Interviewer: A tryptophan stands out at this site on FabR, an HTH-type transcriptional repressor from Paracoccaceae.

The target reads: MSSLLTWLTERHPNVNAVDMAQKKATYHHGDLLVQIERIAWEKVRESGADNLSLRSCARDAGVDPAAVYRHFKSKDALLARLASKAFLELAQAMEAGEARFVEIDPKGALVQIGMAYIGYAVREPHIFQMMFDIAGRCKRDGIAGFVIEDRSAHGILVNAVERLQPTFDQDVHVFTLWSVVHGFAKLANSGLGPAPDDLEHLAHALCENVAELIR

The starting 65-residue minibinder reads: ESFREELNDTQDEAEALLDKAEAGEASDDEDEQLQKDAVFIYVMGDFGSSRTREVLRRYRELANR

Folding the sequences together gives this model.
């Protein structure tokens, strides 16, 4: 039970197990889209996108597969929905990382954006792989279901670079920073990166080095 | 150079497709192309640009209808 549901369950100590089971079953059926997304998210986190199936999601949700197919016409449509969530979560992590620095230390803010990017990728290696694979496929093949949000990870990075008032090509700076943190994350997730105990330290040094390149 | 041209061309196309879709005149193929363009612009676009933000805002409003 998620922490969001915990604040709901701090209600009445008199609620017995039968009442809770009936309410849980009712909420699960009434929230099928949300339930399928939660199930699929955890399956991708644990086993990767290749192992996801709509039928197994339906089974875990306790519903007929036809009910799932009414919401998601394909596995890829479900994955597109999950990729949208992942890009929003990445943007939120980057915003949180820079928040204390943006007004007083713009270079430090950019370092923390890079740290948040790498941290998300290392904590969620299967989600990280999936989100970029699916976004690329959505662009190439037109997979329905990708939700465009009002904030983006790329936009946060662009703004952070702009705050440093660079005198050289800003696009090159943005691509340099993004490529370096993305490449570090991929190396770390492949097992070719630094040892786990060194990971945070080297990521921080990497982000500091790249931030110093912005002129 | 070629990336900036690709992004600009994609935004030009998305704007034309948005005009059609908002008027209810987009074909299924045009709706699909608009979606492809929107994803590329969202992941790779210059959010410092008011043009980019406006294209994506129009797309979000259309997608929510």

What meets that tryptophan?

Designer: The binder's M44 rests on it, W178, and on nearby F175. Every residue we discuss from F87 upward is the target's, and lower numbers are the binder's. All structures and binding outcomes here come from computation, not experiment. Each mutant is compared with the template, the best design so far.

Interviewer: Is binding preserved, improved or reduced following V39->T?

Designer: Preserved, in the prediction. In helix 2, valine touches A135, C138 and F146, while the similarly shaped threonine touches C138 and K139. Q35 loses its hydrogen bond to the I143 backbone. The template stays.

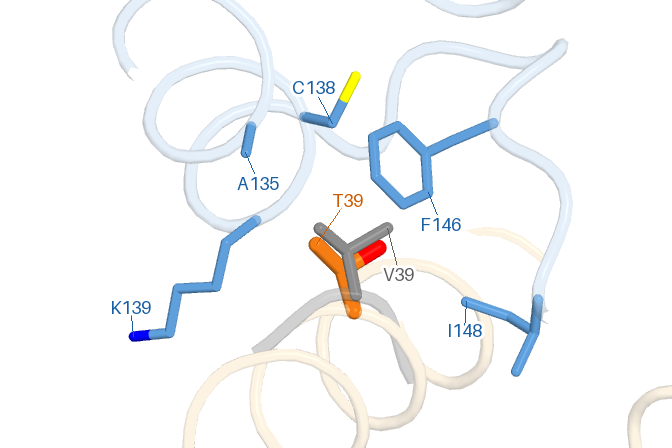
V39->T near target A135, C138, K139 and F146, with the old side chain gray, the new orange and the target blue. In every panel, a dashed line is a polar contact in that particular model; only those that persist from model to model count as bonds in the text.

Interviewer: With M44->Q, is binding tightened or loosened?

Designer: Loosened, the model suggests, and the mutant has no reliable placement. A polar amide probably suits the faces of F175 and W178 less well than methionine's greasy chain.

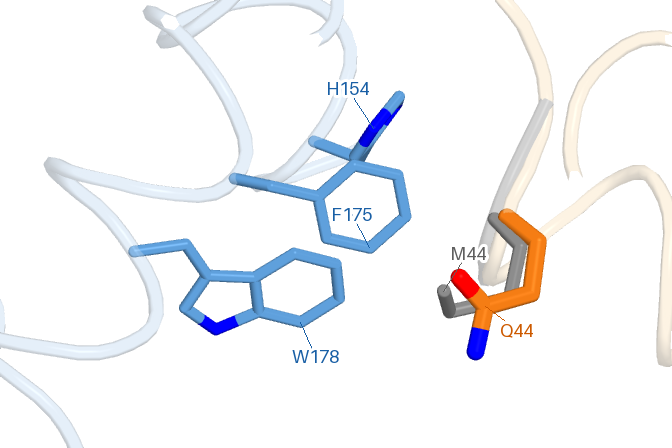
M44->Q overlaid on the template's pose, near target H154, F175 and W178.

Interviewer: Verdict on R4->W/Y42->I/R60->H?

Designer: Predicted detrimental, with an uncertain pose. In the template, R4 in helix 1 forms a salt bridge with D171, Y42 in helix 2 lies along the loop from F146 to S152, and R60 in helix 3 hydrogen-bonds to the E149 backbone. Any of these swaps could be responsible.

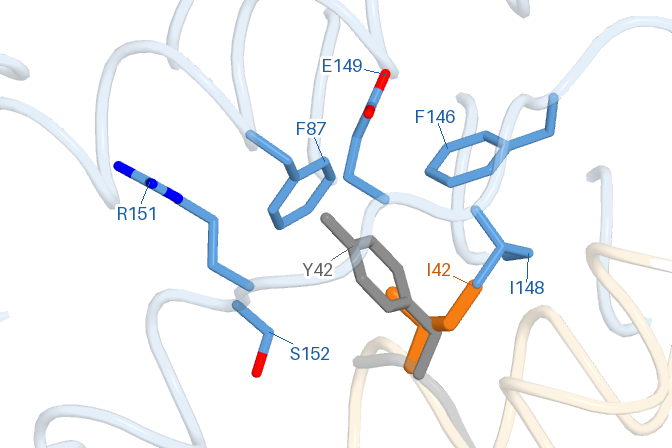
Y42->I overlaid on the template's pose, near target F146, I148, R151 and S152.

Interviewer: In the model, does F3->Y/V39->F tighten or loosen the complex?

Designer: Neither. Y3 keeps F175 and adds D171, while F39 keeps valine's partners and adds K139. Y42 gains a backbone bond to S152, but Q35 loses I143 and K36 loses K139. Gains and losses may cancel, and neither swap is kept.

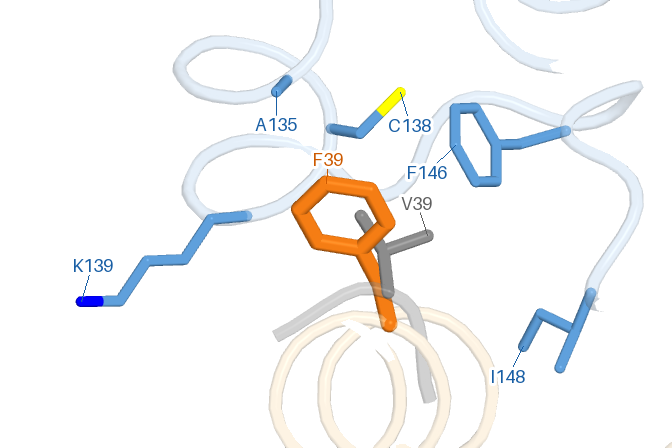
V39->F near target A135, C138, K139 and F146.

Interviewer: What happens to binding following E32->K/F40->Q?

Designer: It is predicted to be preserved. In helix 2, E32 only grazes D141 and G142, whereas lysine bonds to the D141 backbone and leans on G142. Q40 lies against K139 as the phenylalanine did. The template stands.

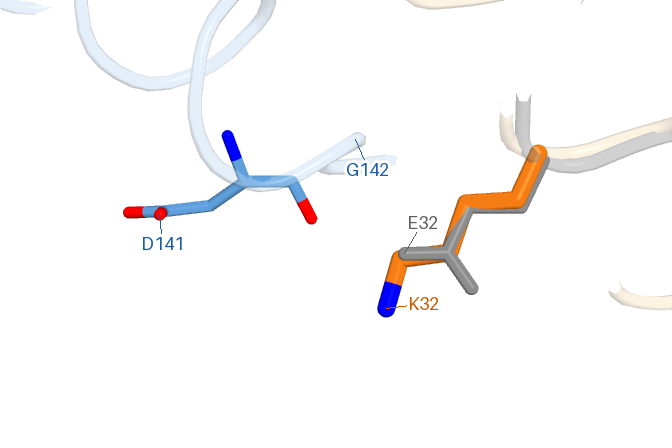
E32->K near target D141 and G142.

Interviewer: Tighter or looser with F3->Y/Q35->E/F47->L?

Designer: Looser, by the look of the prediction, with no dependable pose. The template has F3 on F175, Q35 on G142 and I143, and the loop residue F47 on S152 and G155. Y3 was tolerated alongside F39, so suspicion leans toward the other two swaps.

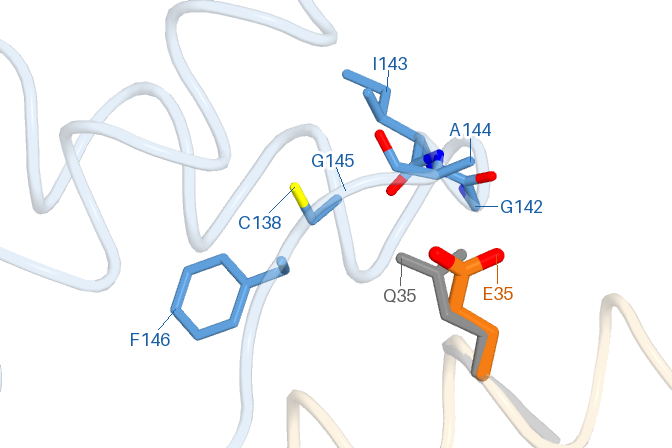
Q35->E near target G142, I143 and A144.

Interviewer: Your verdict on Q35->R?

Designer: Beneficial, as computed, and it becomes the template. Glutamine bonded to the I143 backbone; arginine bonds to that of G142 and rests against A144. Its long reach and hydrogen-bond donors plausibly suit this loop's backbone carbonyls. M44 also gains a backbone bond to H154.

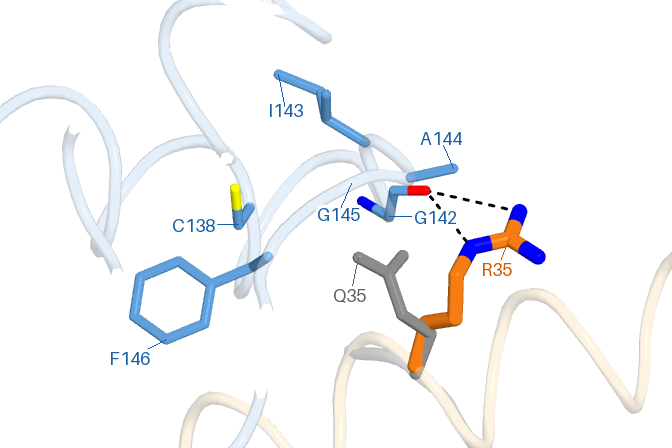
Q35->R near target G142, I143 and A144.

Interviewer: Does R35->I/K36->M/G48->F tighten or loosen the modelled complex?

Designer: It loosens it greatly, and the pose is unresolved. Isoleucine cannot make arginine's side-chain bond to G142, methionine removes a charge lying along K139 to G142, and phenylalanine adds bulk where a loop glycine brushes N159. The blame cannot be divided.

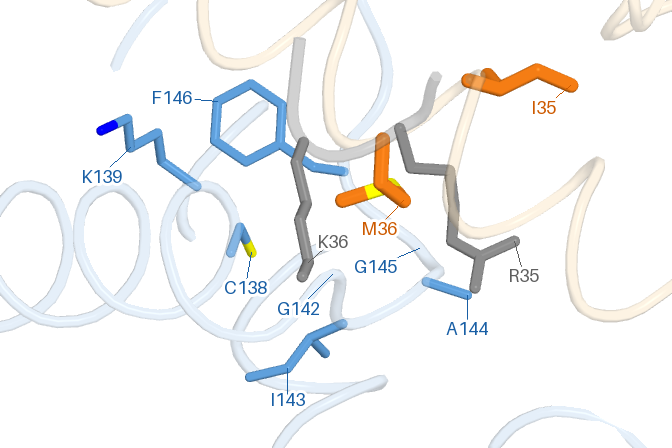
K36->M/R35->I overlaid on the template's pose, near target K139, G142 and A144.

Interviewer: Is binding preserved, improved or reduced following K36->G/V43->L?

Designer: Greatly improved, in the prediction, so both swaps enter the template. G36 only skims C138, K139 and G142, where lysine lay along K139, R140, D141 and G142. L43, also in helix 2, keeps valine's F87 contact and reaches F146. R35 settles onto G142, though M44 loses its H154 bond. Removing a positive charge beside K139 and R140 may help, as may fuller hydrophobic packing, but neither swap is isolated.

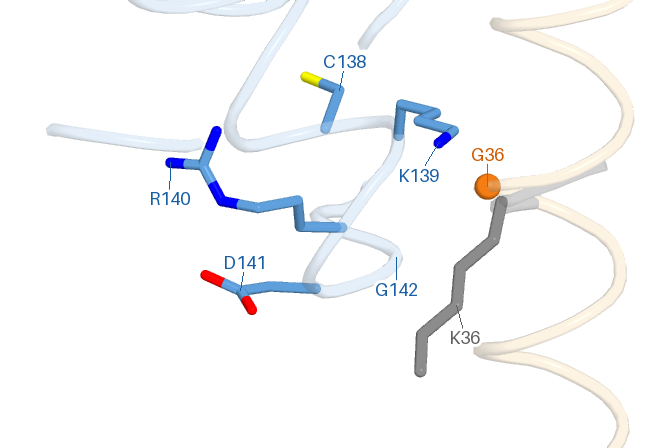
K36->G near target K139, R140, D141 and G142.

Interviewer: With F3->M/R4->Q/L43->K, is it tightened or loosened?

Designer: Much loosened, the model indicates, with no trustworthy placement. The mutant gives up a ring on F175 and the charge paired with D171, and puts lysine where leucine met F87 and F146. Burying that charge could be costly, but all three swaps are suspects.

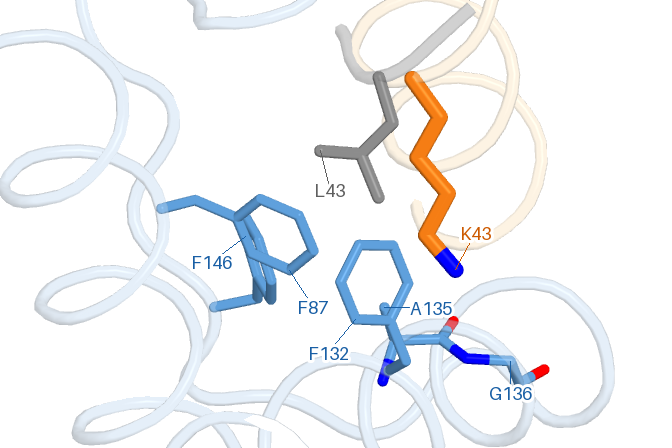
L43->K overlaid on the template's pose, near target F87 and F146.

Interviewer: Verdict on E32->A?

Designer: Predicted neutral, and not adopted. Both side chains merely brush D141 and G142, so there seems little to lose or gain.

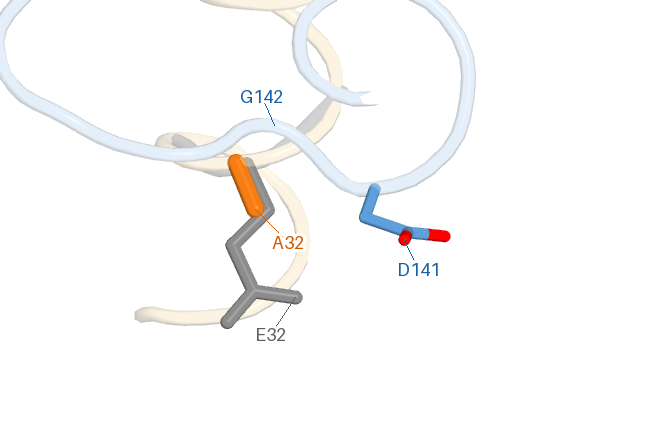
E32->A near target D141 and G142.

Interviewer: In the model, does E1->M/E32->A/F40->Y tighten or loosen the complex?

Designer: It tightens it, and all three are carried forward. Position 1 has no lasting target contact either way, A32 still grazes its neighbors, and Y40 rests on K139 like F40. E32->A alone was neutral, which points to the other swaps or the combination. The contacts don't explain the gain.

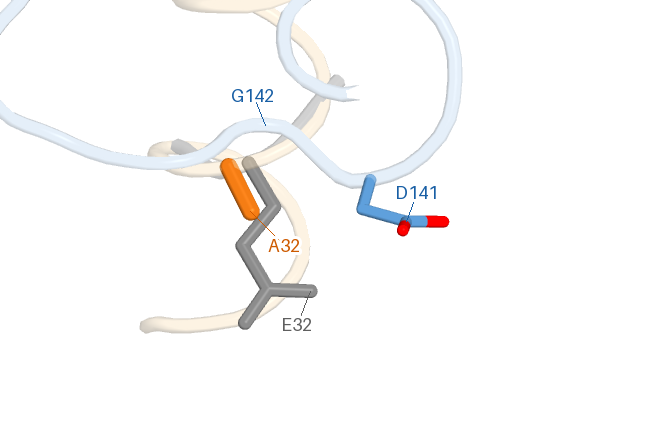
E32->A near target D141 and G142.

Interviewer: How does binding fare following G36->M/Y59->F?

Designer: Predicted binding is sharply reduced, and the pose is uncertain. Methionine adds bulk beside C138, K139 and G142, while Y59, which rests on I148 from helix 3, loses its hydroxyl. Both mutants carrying M36 do badly, but each has other swaps, and the long lysine did fit there.

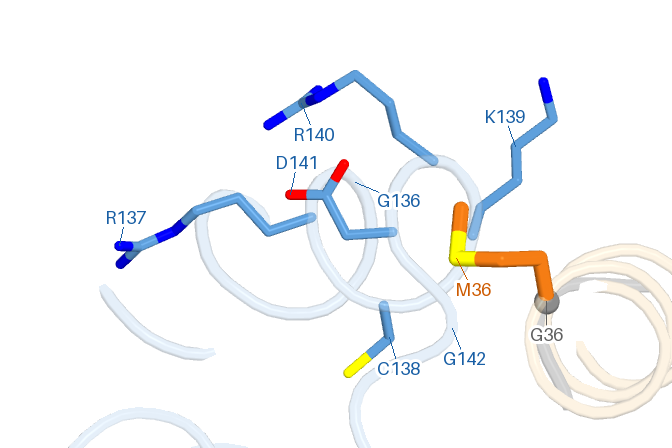
G36->M overlaid on the template's pose, near target C138, K139 and G142.

Interviewer: Tightened or loosened with D9->E/F47->P?

Designer: Seemingly neither, as modelled, so the template holds. Position 9 in helix 1 makes no consistent contact before or after. F47 covers R151, S152 and G155, while proline touches G155 and V158.

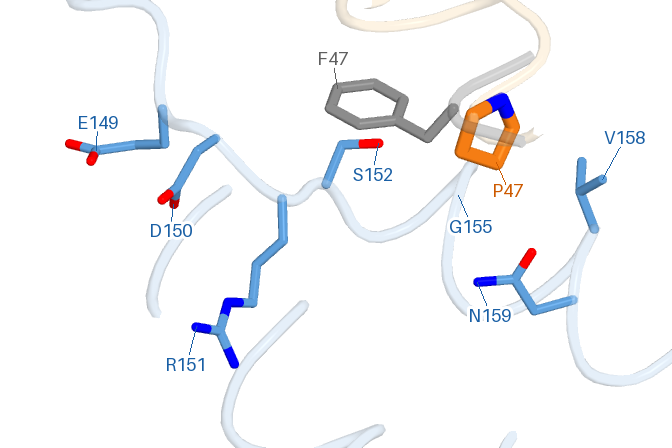
F47->P near target R151, S152, G155 and V158.

Interviewer: And the verdict on F47->P alone?

Designer: Neutral in the prediction, and not kept. Proline again trades R151 and S152 for V158, and R60 no longer leans on E149. This loop position apparently can do without an aromatic ring.

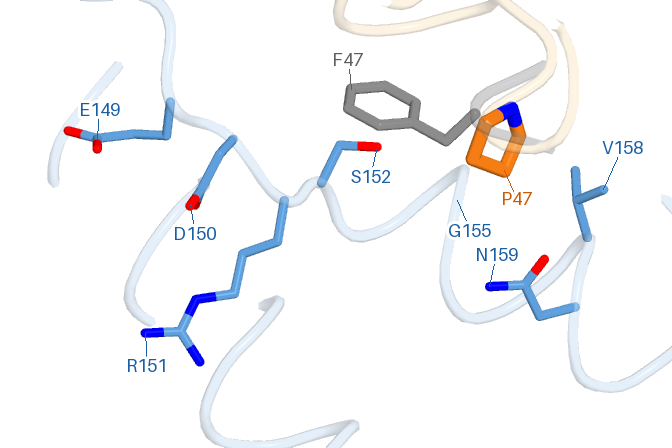
F47->P near target R151, S152, G155 and V158.

Interviewer: Does Y42->I tighten or loosen the computed complex?

Designer: It loosens it greatly. Tyrosine spans F146, I148, E149, R151 and S152, hydrogen-bonding to the R151 backbone and, through its own backbone, to S152. Isoleucine retains only F146 and I148. M44 also loses F175, and G45 its backbone bond to H154. Small packing gains by V39, L43 and M44 don't compensate. Tyrosine's reach and hydroxyl probably seat this whole stretch.

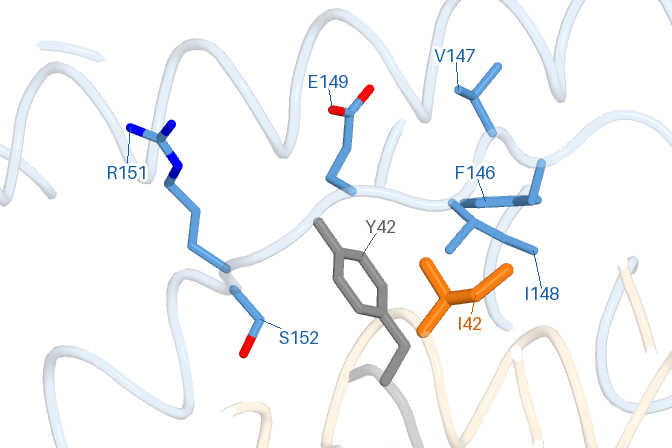
Y42->I near target F146, I148, E149, R151 and S152.

Interviewer: Which design comes out best?

Designer: The one carrying E1->M/E32->A/Q35->R/K36->G/F40->Y/V43->L. Its predicted binding is far better than the start's, and its interface is modelled with confidence.

It reads: MSFREELNDTQDEAEALLDKAEAGEASDDEDAQLRGDAVYIYLMGDFGSSRTREVLRRYRELANR

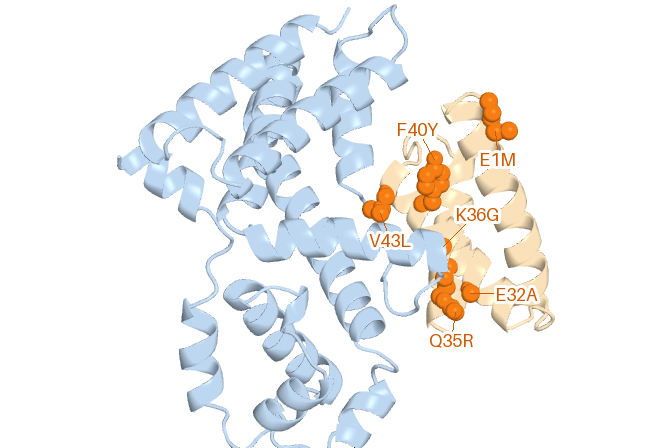
The final complex, with the target pale blue, the binder pale orange and side chains that differ from the start as orange spheres.

Interviewer: So what does this target want from a binder?

Designer: The predictions favor tyrosine at 42 along the F146 to S152 loop, hydrophobic methionine at 44 against F175 and W178, and arginine at 35 bonding to the G142 backbone. Single swaps support each. Glycine at 36 and leucine at 43, against F87, are favored as a pair.

Around that core, the best model keeps F3 on F175, R4 paired with D171, and L56, Y59 and R60 around I148, though their separate contributions are untested. Positions 32, 39, 40 and 47 look more forgiving.

The predictions argue against isoleucine at 42 and a polar amide at 44. Less certainly, since they only appear with other swaps, avoid lysine at 43, methionine at 36, and glutamate or isoleucine at 35.